Designing an antibody Fv against a Bacteroidales anti-sigma factor antagonist

The target was an anti-sigma factor antagonist from Bacteroidales: MTQIIKEGGKTIIKTGSRIDTMNANQFEQDIQPALKEGGVDLEMDCTELTYMASSGLRIIQKTMRIVTQLKGQFKITNVSPEIYKILAMTGFTKFMKVEQKKA

The starting Fv, numbered sequentially along each chain, was: VH: QVQLQQSGPRLVRPSQTLSLTCAISGDVDEDTLAEWNWIRQSPSRGLEWLGYTSLLPRQKNDYAVSVKSRITVNPDTSRNQFTLQLNSVTPEDTALYYCARNELIDIKHYWGQGTLVTVSS VL: QSALTQPASVSGSPGQSITISCTGTSSNIGYNDHVSWYQQHPDKAPKVLLYYVDKRPSGVSSRFSGSKSGNTASLTISGLQAEDQADYHCSSDDSSDRWVFGGGTKLTVL

Folding the sequences together gives this model.
């Protein structure tokens, strides 16, 4: 279940366990408040994320564009090895900060 | 579907500037992170990456060391194009020049049709 | 002089398997898994066969497979077909995020 958390000028989007074709539209709608109200310092916390389809990648790509237009910062954190591999293979790690889960 | 169309001169004199344009058409999503590359191919050196530009999150460019002092790659977002300028060309710059767009999602690599450029007096 | 070393040519008969090597350094092939392979037929632009060492884009036959050990990547084509006769190129993103290519390998199907 997607959660939006605000901590001292920073906005954290906590993902659920999956972002796939069935729930991608709902996930995108759920994060809109974070993009409109406090999107200049934005973190996507993937602690619970175990699966992400291309629809999830498209939402991350759009989020990066929006935050960039607002001259903000965007990073993705607590990424599992499997999700990190997807982000590395697609080259997202060249364009944004991706932090893996600590062992 | 995305298509790349190249244009530019096919003959350039030594010491002049080689200018090529790559136009993109088709289903281009403005939110797509992509790298826009120029590559050339010659019998003696094979494929040789020259440089790239990327527009998102911010414009970023990098160039191969062998041409870095002579090359510029510039986007033209208003025309959905990007250009190569290679200054002070010599006959060793004679090659088949390709533009390429590497999209990040689904690992889509698109290549232009190639432009054979001859550098000769 | 290409940054990555490939054999100039290889040959095989229909139905056989062949392997093309691509040797670099710890600053390119050995640095990360951003290794790609391209097929190029005469008068055509290169086409991606493999990326990230061994991943196939949609529409690429499972006859094409890849691997990497140390500073050497390999492309294997199984069940060789006449249509596989082409030039094959490897590439790597090096430690400075620059794209480097091999010299290419001409595959002849006998």
């Amino acid at each position: 279940m997607t959660q939006i958390i605000k901590e001292g000028g920073k906005t954290i989007i906590k993902t659920g366990s999956r972002i796939d074709t069935m729930n991608a539209n709902q996930f995108e709608q759920d994060i809109q408040p974070a993009l409109k109200e406090g999107g200049v310092d934005l973190e996507m916390d993937c602690t619970e994320l175990t699966y992400m389809a291309s629809s999830g990648l498209r939402i991350i790509q759009k989020t990066m564009r929006i935050v960039t237009q607002l001259k903000g910062q965007f990073k993705i954190t607590n990424v599992s090895p499997e999700i990190y591999k997807i982000l590395a293979m697609t080259g997202f790690t060249k364009f944004m900060k991706v932090e893996q889960k600590k062992a | 579907q995305v298509q790349l169309q190249q244009s530019g001169p096919r003959l350039v004199r030594p010491s002049q500037t080689l200018s090529l344009t790559c136009a993109i058409s088709g289903d281009v999503d403005e939110d797509t992170l992509a790298e826009w590359n120029w590559i050339r191919q010659s019998p003696s050196r094979g494929l040789e990456w020259l440089g790239y530009t990327s527009l998102l999150p911010r414009q970023k460019n990098d160039y191969a060391v062998s041409v870095k002092s002579r090359i510029t790659v510039n986007p033209d977002t208003s025309r959905n194009q990007f250009t190569l300028q290679l200054n002070s060309v010599t006959p060793e710059d004679t090659a088949l020049y390709y533009c390429a767009r590497n999209e990040l999602i689904d690992i889509k690599h698109y290549w232009g049709q190639g432009t054979l450029v001859t550098v000769s007096s | 002089q290409s940054a990555l070393t490939q054999p100039a040519s290889v040959s095989g008969s229909p139905g056989q398997s062949i392997t093309i090597s691509c040797t670099g350094t710890s600053s390119n092939i050995g640095y990360n898994d951003h290794v790609s392979w391209y097929q190029q037929h005469p008068d055509k632009a290169p086409k991606v066969l493999l990326y990230y060492v061994d991943k196939r884009p949609s529409g690429v036959s499972s006859r094409f497979s890849g691997s990497k050990s140390g500073n050497t990547a390999s492309l294997t084509i199984s069940g060789l077909q006449a249509e596989d006769q082409a030039d094959y190129h490897c590439s790597s993103d090096d430690s400075s995020d620059r794209w480097v290519f091999g010299g290419g390998t001409k595959l002849t199907v006998l």

All structures and binding outcomes here were predicted by computation, not measured.

Round 1 changed heavy leucine 33 to tyrosine and light tyrosine 52 to isoleucine, for a predicted loss against the starting baseline. Heavy Leu33 had rested against target Gln61, Phe92 and Phe95, and light Tyr52 against target Lys85, Ala88 and Met89. The variant could not be placed reliably, so its contacts offered no explanation.

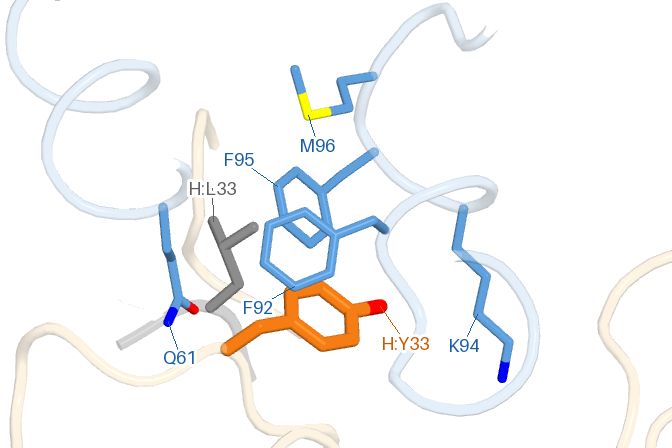
Heavy leucine 33 to tyrosine near target Gln61, Phe92 and Phe95, with the old side chain gray, the new one orange and target residues blue. Each close-up shows one of several predicted models, with close polar atoms joined by dashes; the text goes by what most predictions agree on, which may be fewer bonds.

Round 2 changed heavy threonine 32 to aspartate. The prediction was essentially unchanged, and the baseline stayed. Packing against target Gln61 gave way to a hydrogen bond with it and a salt bridge to target Arg58, which perhaps only repaid the cost of stripping water from a charge.

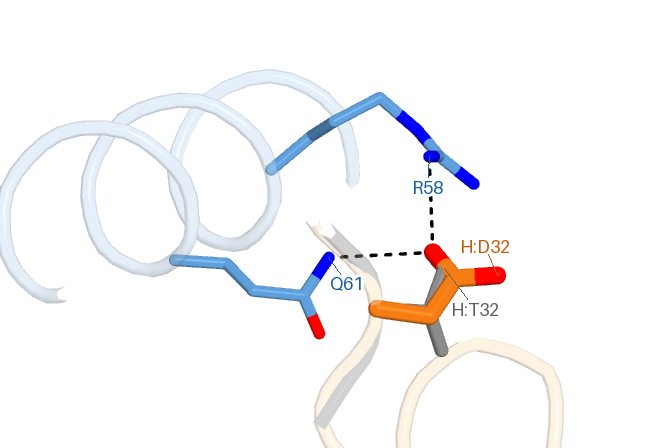
Heavy threonine 32 to aspartate, with target Arg58 and Gln61.

In round 3, heavy proline 57 to glutamine and heavy leucine 104 to aspartate gave a predicted loss. The proline had touched target Met64, Thr68 and Phe95, and the leucine target Thr90, Gly91, Phe92 and Phe95. No trustworthy structure emerged, though polar replacements plausibly suited this largely nonpolar surface poorly.

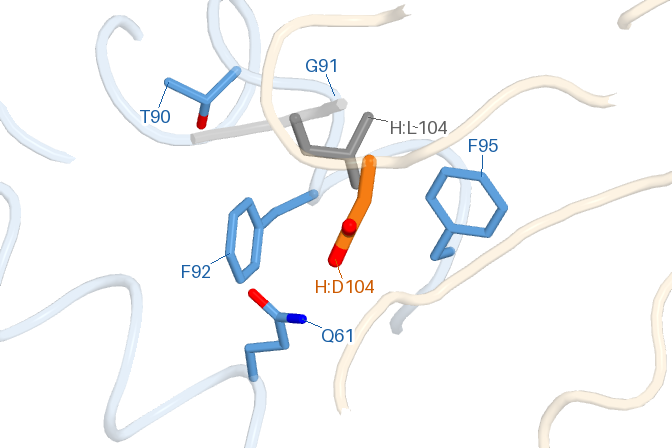
Heavy leucine 104 to aspartate, with target Thr90, Gly91, Phe92 and Phe95.

Round 4 changed heavy serine 54 to threonine, a predicted gain that became the baseline. Both versions of this CDR-H2 residue lay against target Phe95. Threonine's extra methyl group probably fitted the aromatic ring more snugly.

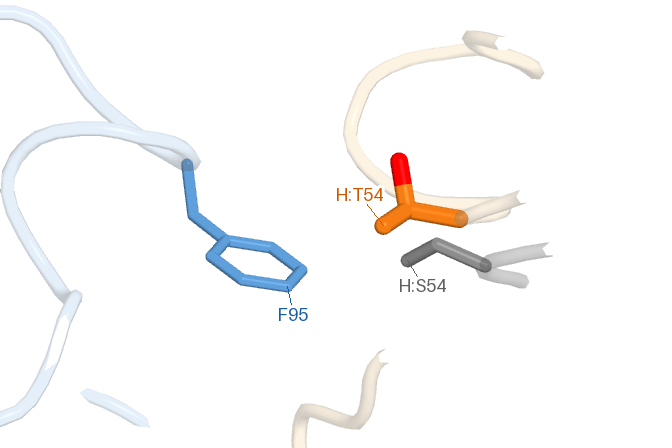
Heavy serine 54 to threonine, with target Phe95.

Round 5 paired heavy leucine 104 to methionine with light tyrosine 52 to aspartate, and a loss was predicted. Methionine kept the leucine's partners, whereas aspartate gave up the tyrosine's contacts with target Lys85 and Met89. The missing ring seemed the likelier cause, although neither change was tested alone.

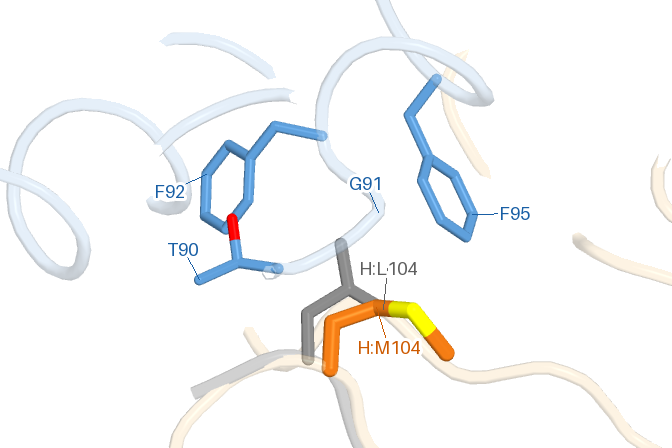
Heavy leucine 104 to methionine, with target Thr90, Gly91, Phe92 and Phe95.

Round 6 changed heavy glutamate 35 to leucine and light aspartate 93 to glutamate. A large predicted gain carried both into the baseline. Both original acids had formed salt bridges with target Lys94. Now light Glu93 supplied the bridge, while heavy Leu35 lay against target Lys94 and Phe95. Heavy Tyr52 also met that lysine, and heavy Lys60 hydrogen-bonded to its backbone. Lysine has a hydrocarbon stem and a charged tip, and the new pair may have served both.

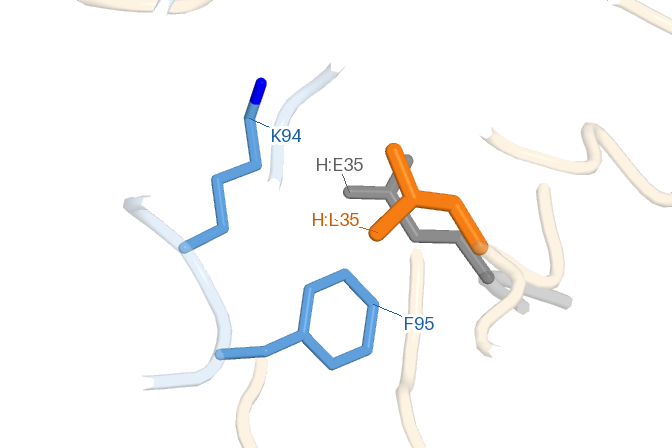
Heavy glutamate 35 to leucine, with target Lys94 and Phe95.

Round 7 returned light glutamate 93 to aspartate, at a predicted loss. One methylene shorter, this CDR-L3 residue lost its salt bridge and hardly reached target Lys94. The reversal showed that glutamate mattered alongside heavy Leu35, probably through its length.

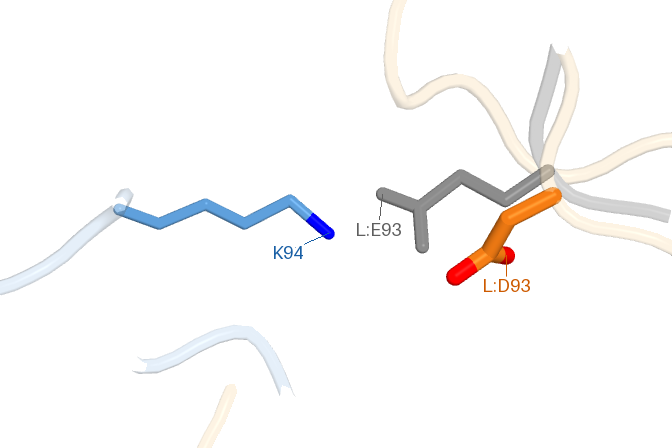
Light glutamate 93 to aspartate, with target Lys94.

In round 8, heavy glutamate 30 to glutamine and light aspartate 33 to tryptophan produced a predicted loss. The tryptophan settled against target Met89, which the aspartate had only grazed. However, glutamine gave up the salt bridge and most contact with target Arg65, and heavy Tyr52 left target Lys94. The added packing apparently did not compensate.

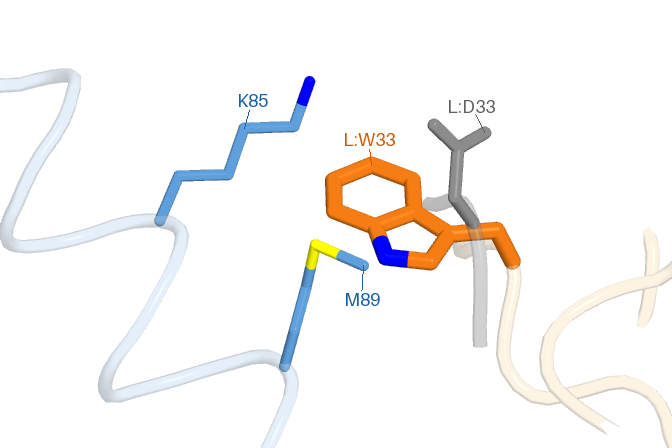
Light aspartate 33 to tryptophan, with target Lys85 and Met89.

Round 9 changed heavy glutamate 30 to proline and heavy leucine 33 to isoleucine, with a predicted loss. Proline scarcely met target Arg65, the glutamate's partner, and isoleucine kept target Gln61 and Phe95 but lost Phe92. Heavy Leu35 and Tyr52 also slipped off target Lys94. This round alone could not apportion blame.

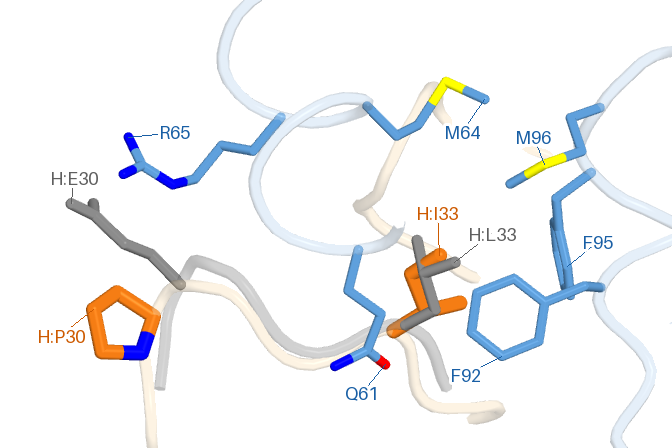
Heavy leucine 33 to isoleucine and glutamate 30 to proline, with target Gln61, Arg65, Phe92 and Phe95.

Round 10 changed heavy glutamate 30 to tryptophan, and the predicted loss was large. The bridge to target Arg65 disappeared, and the ring found no lasting partner. Heavy Asp31 also lost target Lys62, and heavy Leu35 lost target Lys94 and Phe95, suggesting that the bulk disturbed much of CDR-H1.

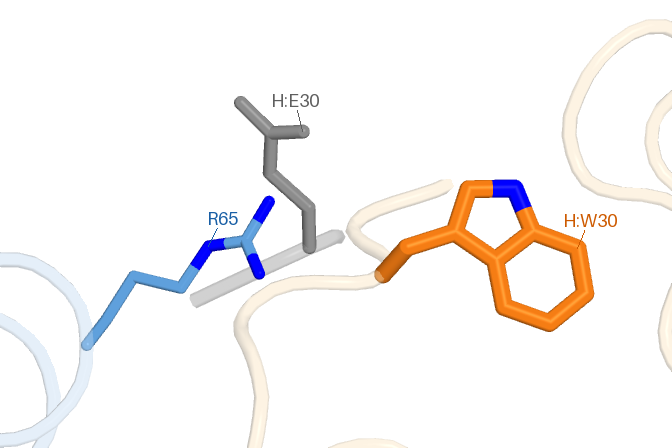
Heavy glutamate 30 to tryptophan, with target Arg65.

In round 11, heavy isoleucine 105 to methionine brought a predicted loss. This CDR-H3 residue kept target Leu57, Arg58, Gln61 and Phe92 and added Ser54, so the contacts did not explain the result. A flexible methionine may cost more to hold still than a branched isoleucine.

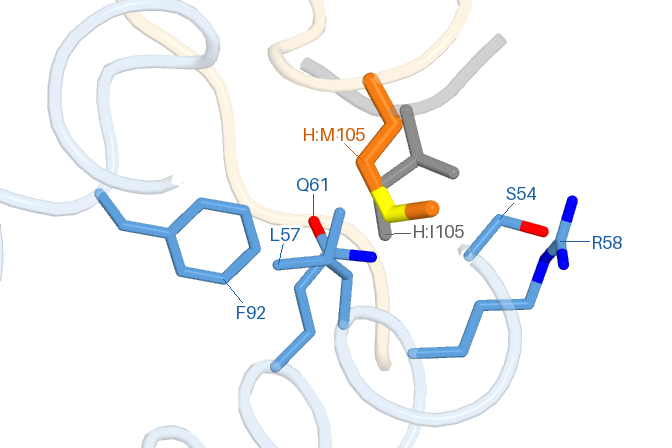
Heavy isoleucine 105 to methionine, with target Ser54, Leu57, Arg58, Gln61 and Phe92.

Round 12 changed heavy threonine 54 to alanine, for a predicted loss. Alanine still touched target Phe95, but heavy Tyr52 lost target Lys94. Like serine, alanine probably filled this space less fully than threonine.

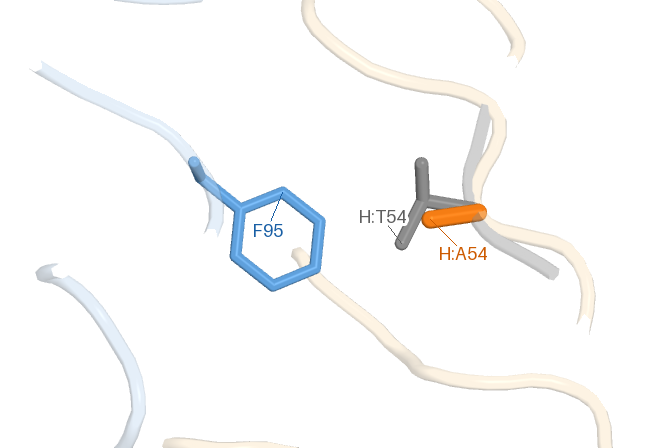
Heavy threonine 54 to alanine, with target Phe95.

Round 13 changed heavy glutamate 30 to proline alone. The result was a predicted gain and a new baseline. Heavy positions 30 and 31 both gave up salt bridges to target Arg65, but the proline's backbone hydrogen-bonded to it. Heavy Leu33 gained target Met64 and Arg65, and heavy Thr32 met target Gln61. Proline's rigidity may have favored a better-packed loop. Since round 9 had shared the same baseline, its loss now pointed to heavy Ile33.

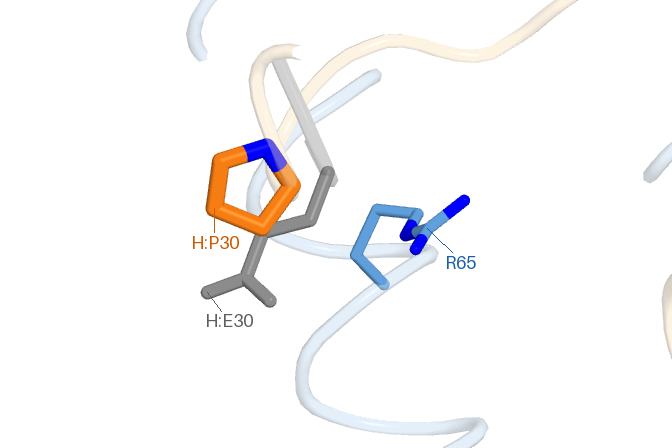
Heavy glutamate 30 to proline, with target Arg65.

Round 14 combined heavy threonine 32 to aspartate with heavy threonine 54 to serine, giving a large predicted loss. Aspartate exchanged packing for a hydrogen bond to target Gln61, and serine still touched target Phe95, but heavy Leu35 and Tyr52 lost target Lys94. Earlier rounds cast suspicion on the serine, although the aspartate might have behaved differently near heavy Pro30.

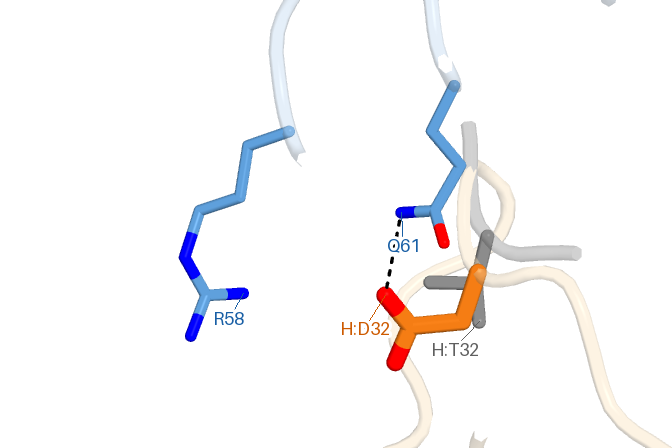
Heavy threonine 32 to aspartate, with target Arg58 and Gln61.

Round 15 changed heavy leucine 35 to arginine. A large loss was predicted. Close packing with target Lys94 and Phe95 dwindled to glancing contact, plausibly because the long, positive side chain repelled the lysine and fitted the site poorly.

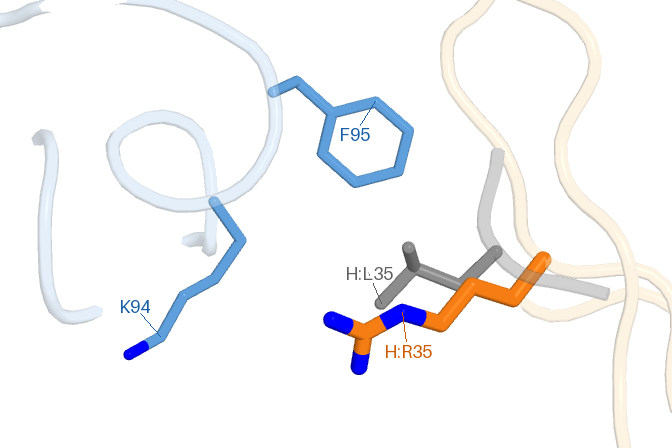
Heavy leucine 35 to arginine, with target Lys94 and Phe95.

In round 16, heavy leucine 33 to tyrosine and light aspartate 97 to glutamine led to a large predicted loss. Tyrosine added hydrogen bonds to the target backbone at Gln61 and Arg65, and the glutamine's backbone bonded to target Lys94. Yet the leucine's packing with target Met64, Arg65 and Phe92 vanished, as did contacts from heavy Leu56 and Gln59 to target Phe95. The new bonds seemed a poor trade for that fit.

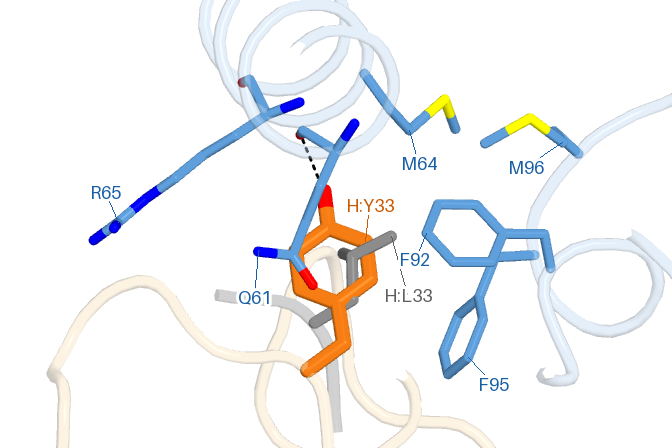
Heavy leucine 33 to tyrosine, with target Gln61, Met64, Arg65, Phe92 and Phe95.

Round 17 changed light aspartate 97 to lysine and light tryptophan 99 to glutamate, a predicted gain that put both into the baseline. The aspartate had only brushed target Lys94, whereas the new lysine hydrogen-bonded to target Thr93. Light position 99 had no persistent target contact before or after. The new bond may have helped, but an indirect effect of the glutamate remained possible.

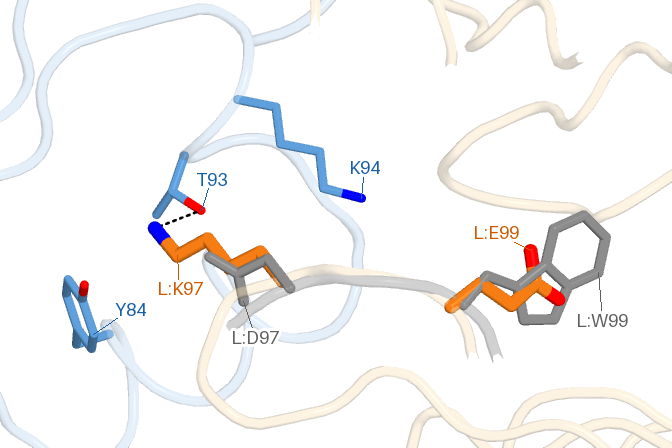
Light aspartate 97 to lysine and tryptophan 99 to glutamate, with target Tyr84, Thr93 and Lys94.

Round 18 changed heavy proline 30 to tyrosine and light tyrosine 52 to valine, for a large predicted loss. The backbone bond to target Arg65 survived, but heavy Leu33 lost target Met64 and Arg65, and valine kept target Met89 without reaching Thr90. Either a looser heavy loop or the smaller light side chain could have contributed.

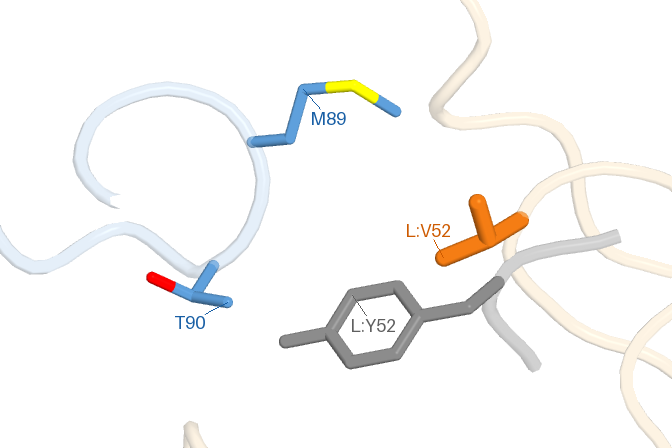
Light tyrosine 52 to valine, with target Met89 and Thr90.

The best design came from round 17, with a large predicted gain over the start and a confidently modelled interface. It carried heavy Pro30, Leu35 and Thr54 and light Glu93, Lys97 and Glu99: VH: QVQLQQSGPRLVRPSQTLSLTCAISGDVDPDTLALWNWIRQSPSRGLEWLGYTTLLPRQKNDYAVSVKSRITVNPDTSRNQFTLQLNSVTPEDTALYYCARNELIDIKHYWGQGTLVTVSS VL: QSALTQPASVSGSPGQSITISCTGTSSNIGYNDHVSWYQQHPDKAPKVLLYYVDKRPSGVSSRFSGSKSGNTASLTISGLQAEDQADYHCSSEDSSKREVFGGGTKLTVL

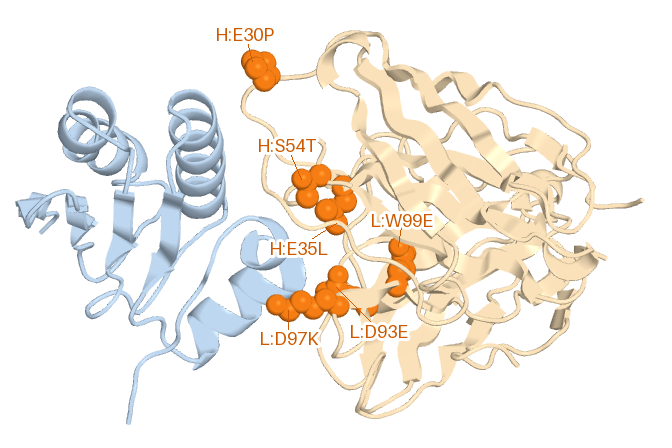
The final complex, with the target pale blue, the binder pale orange and side chains that differ from the start as orange spheres.

Overall, the predictions favored closely fitted nonpolar contact around target Phe92 and Phe95, supplied by heavy Leu33, Leu35, Thr54, Leu104 and Ile105. At target Lys94, they favored packing from heavy Leu35 and Tyr52 together with an acid long enough to reach, light Glu93. Near target Arg65, rigid heavy Pro30 was preferred to a salt-bridging glutamate. The best design also held light Tyr52 against target Met89 and Thr90, heavy Asp106 against target Arg58, and light Lys97 against target Thr93, though none of these was tested alone.

The predictions disfavored bulky rings at heavy 30, arginine at heavy 35, smaller residues at heavy 54 or light 93, and methionine at heavy 105. Every replacement of heavy Leu33, heavy Leu104 or light Tyr52 accompanied a predicted loss, always in a paired change. Extra hydrogen bonds or salt bridges generally did not rescue a design whose packing had suffered.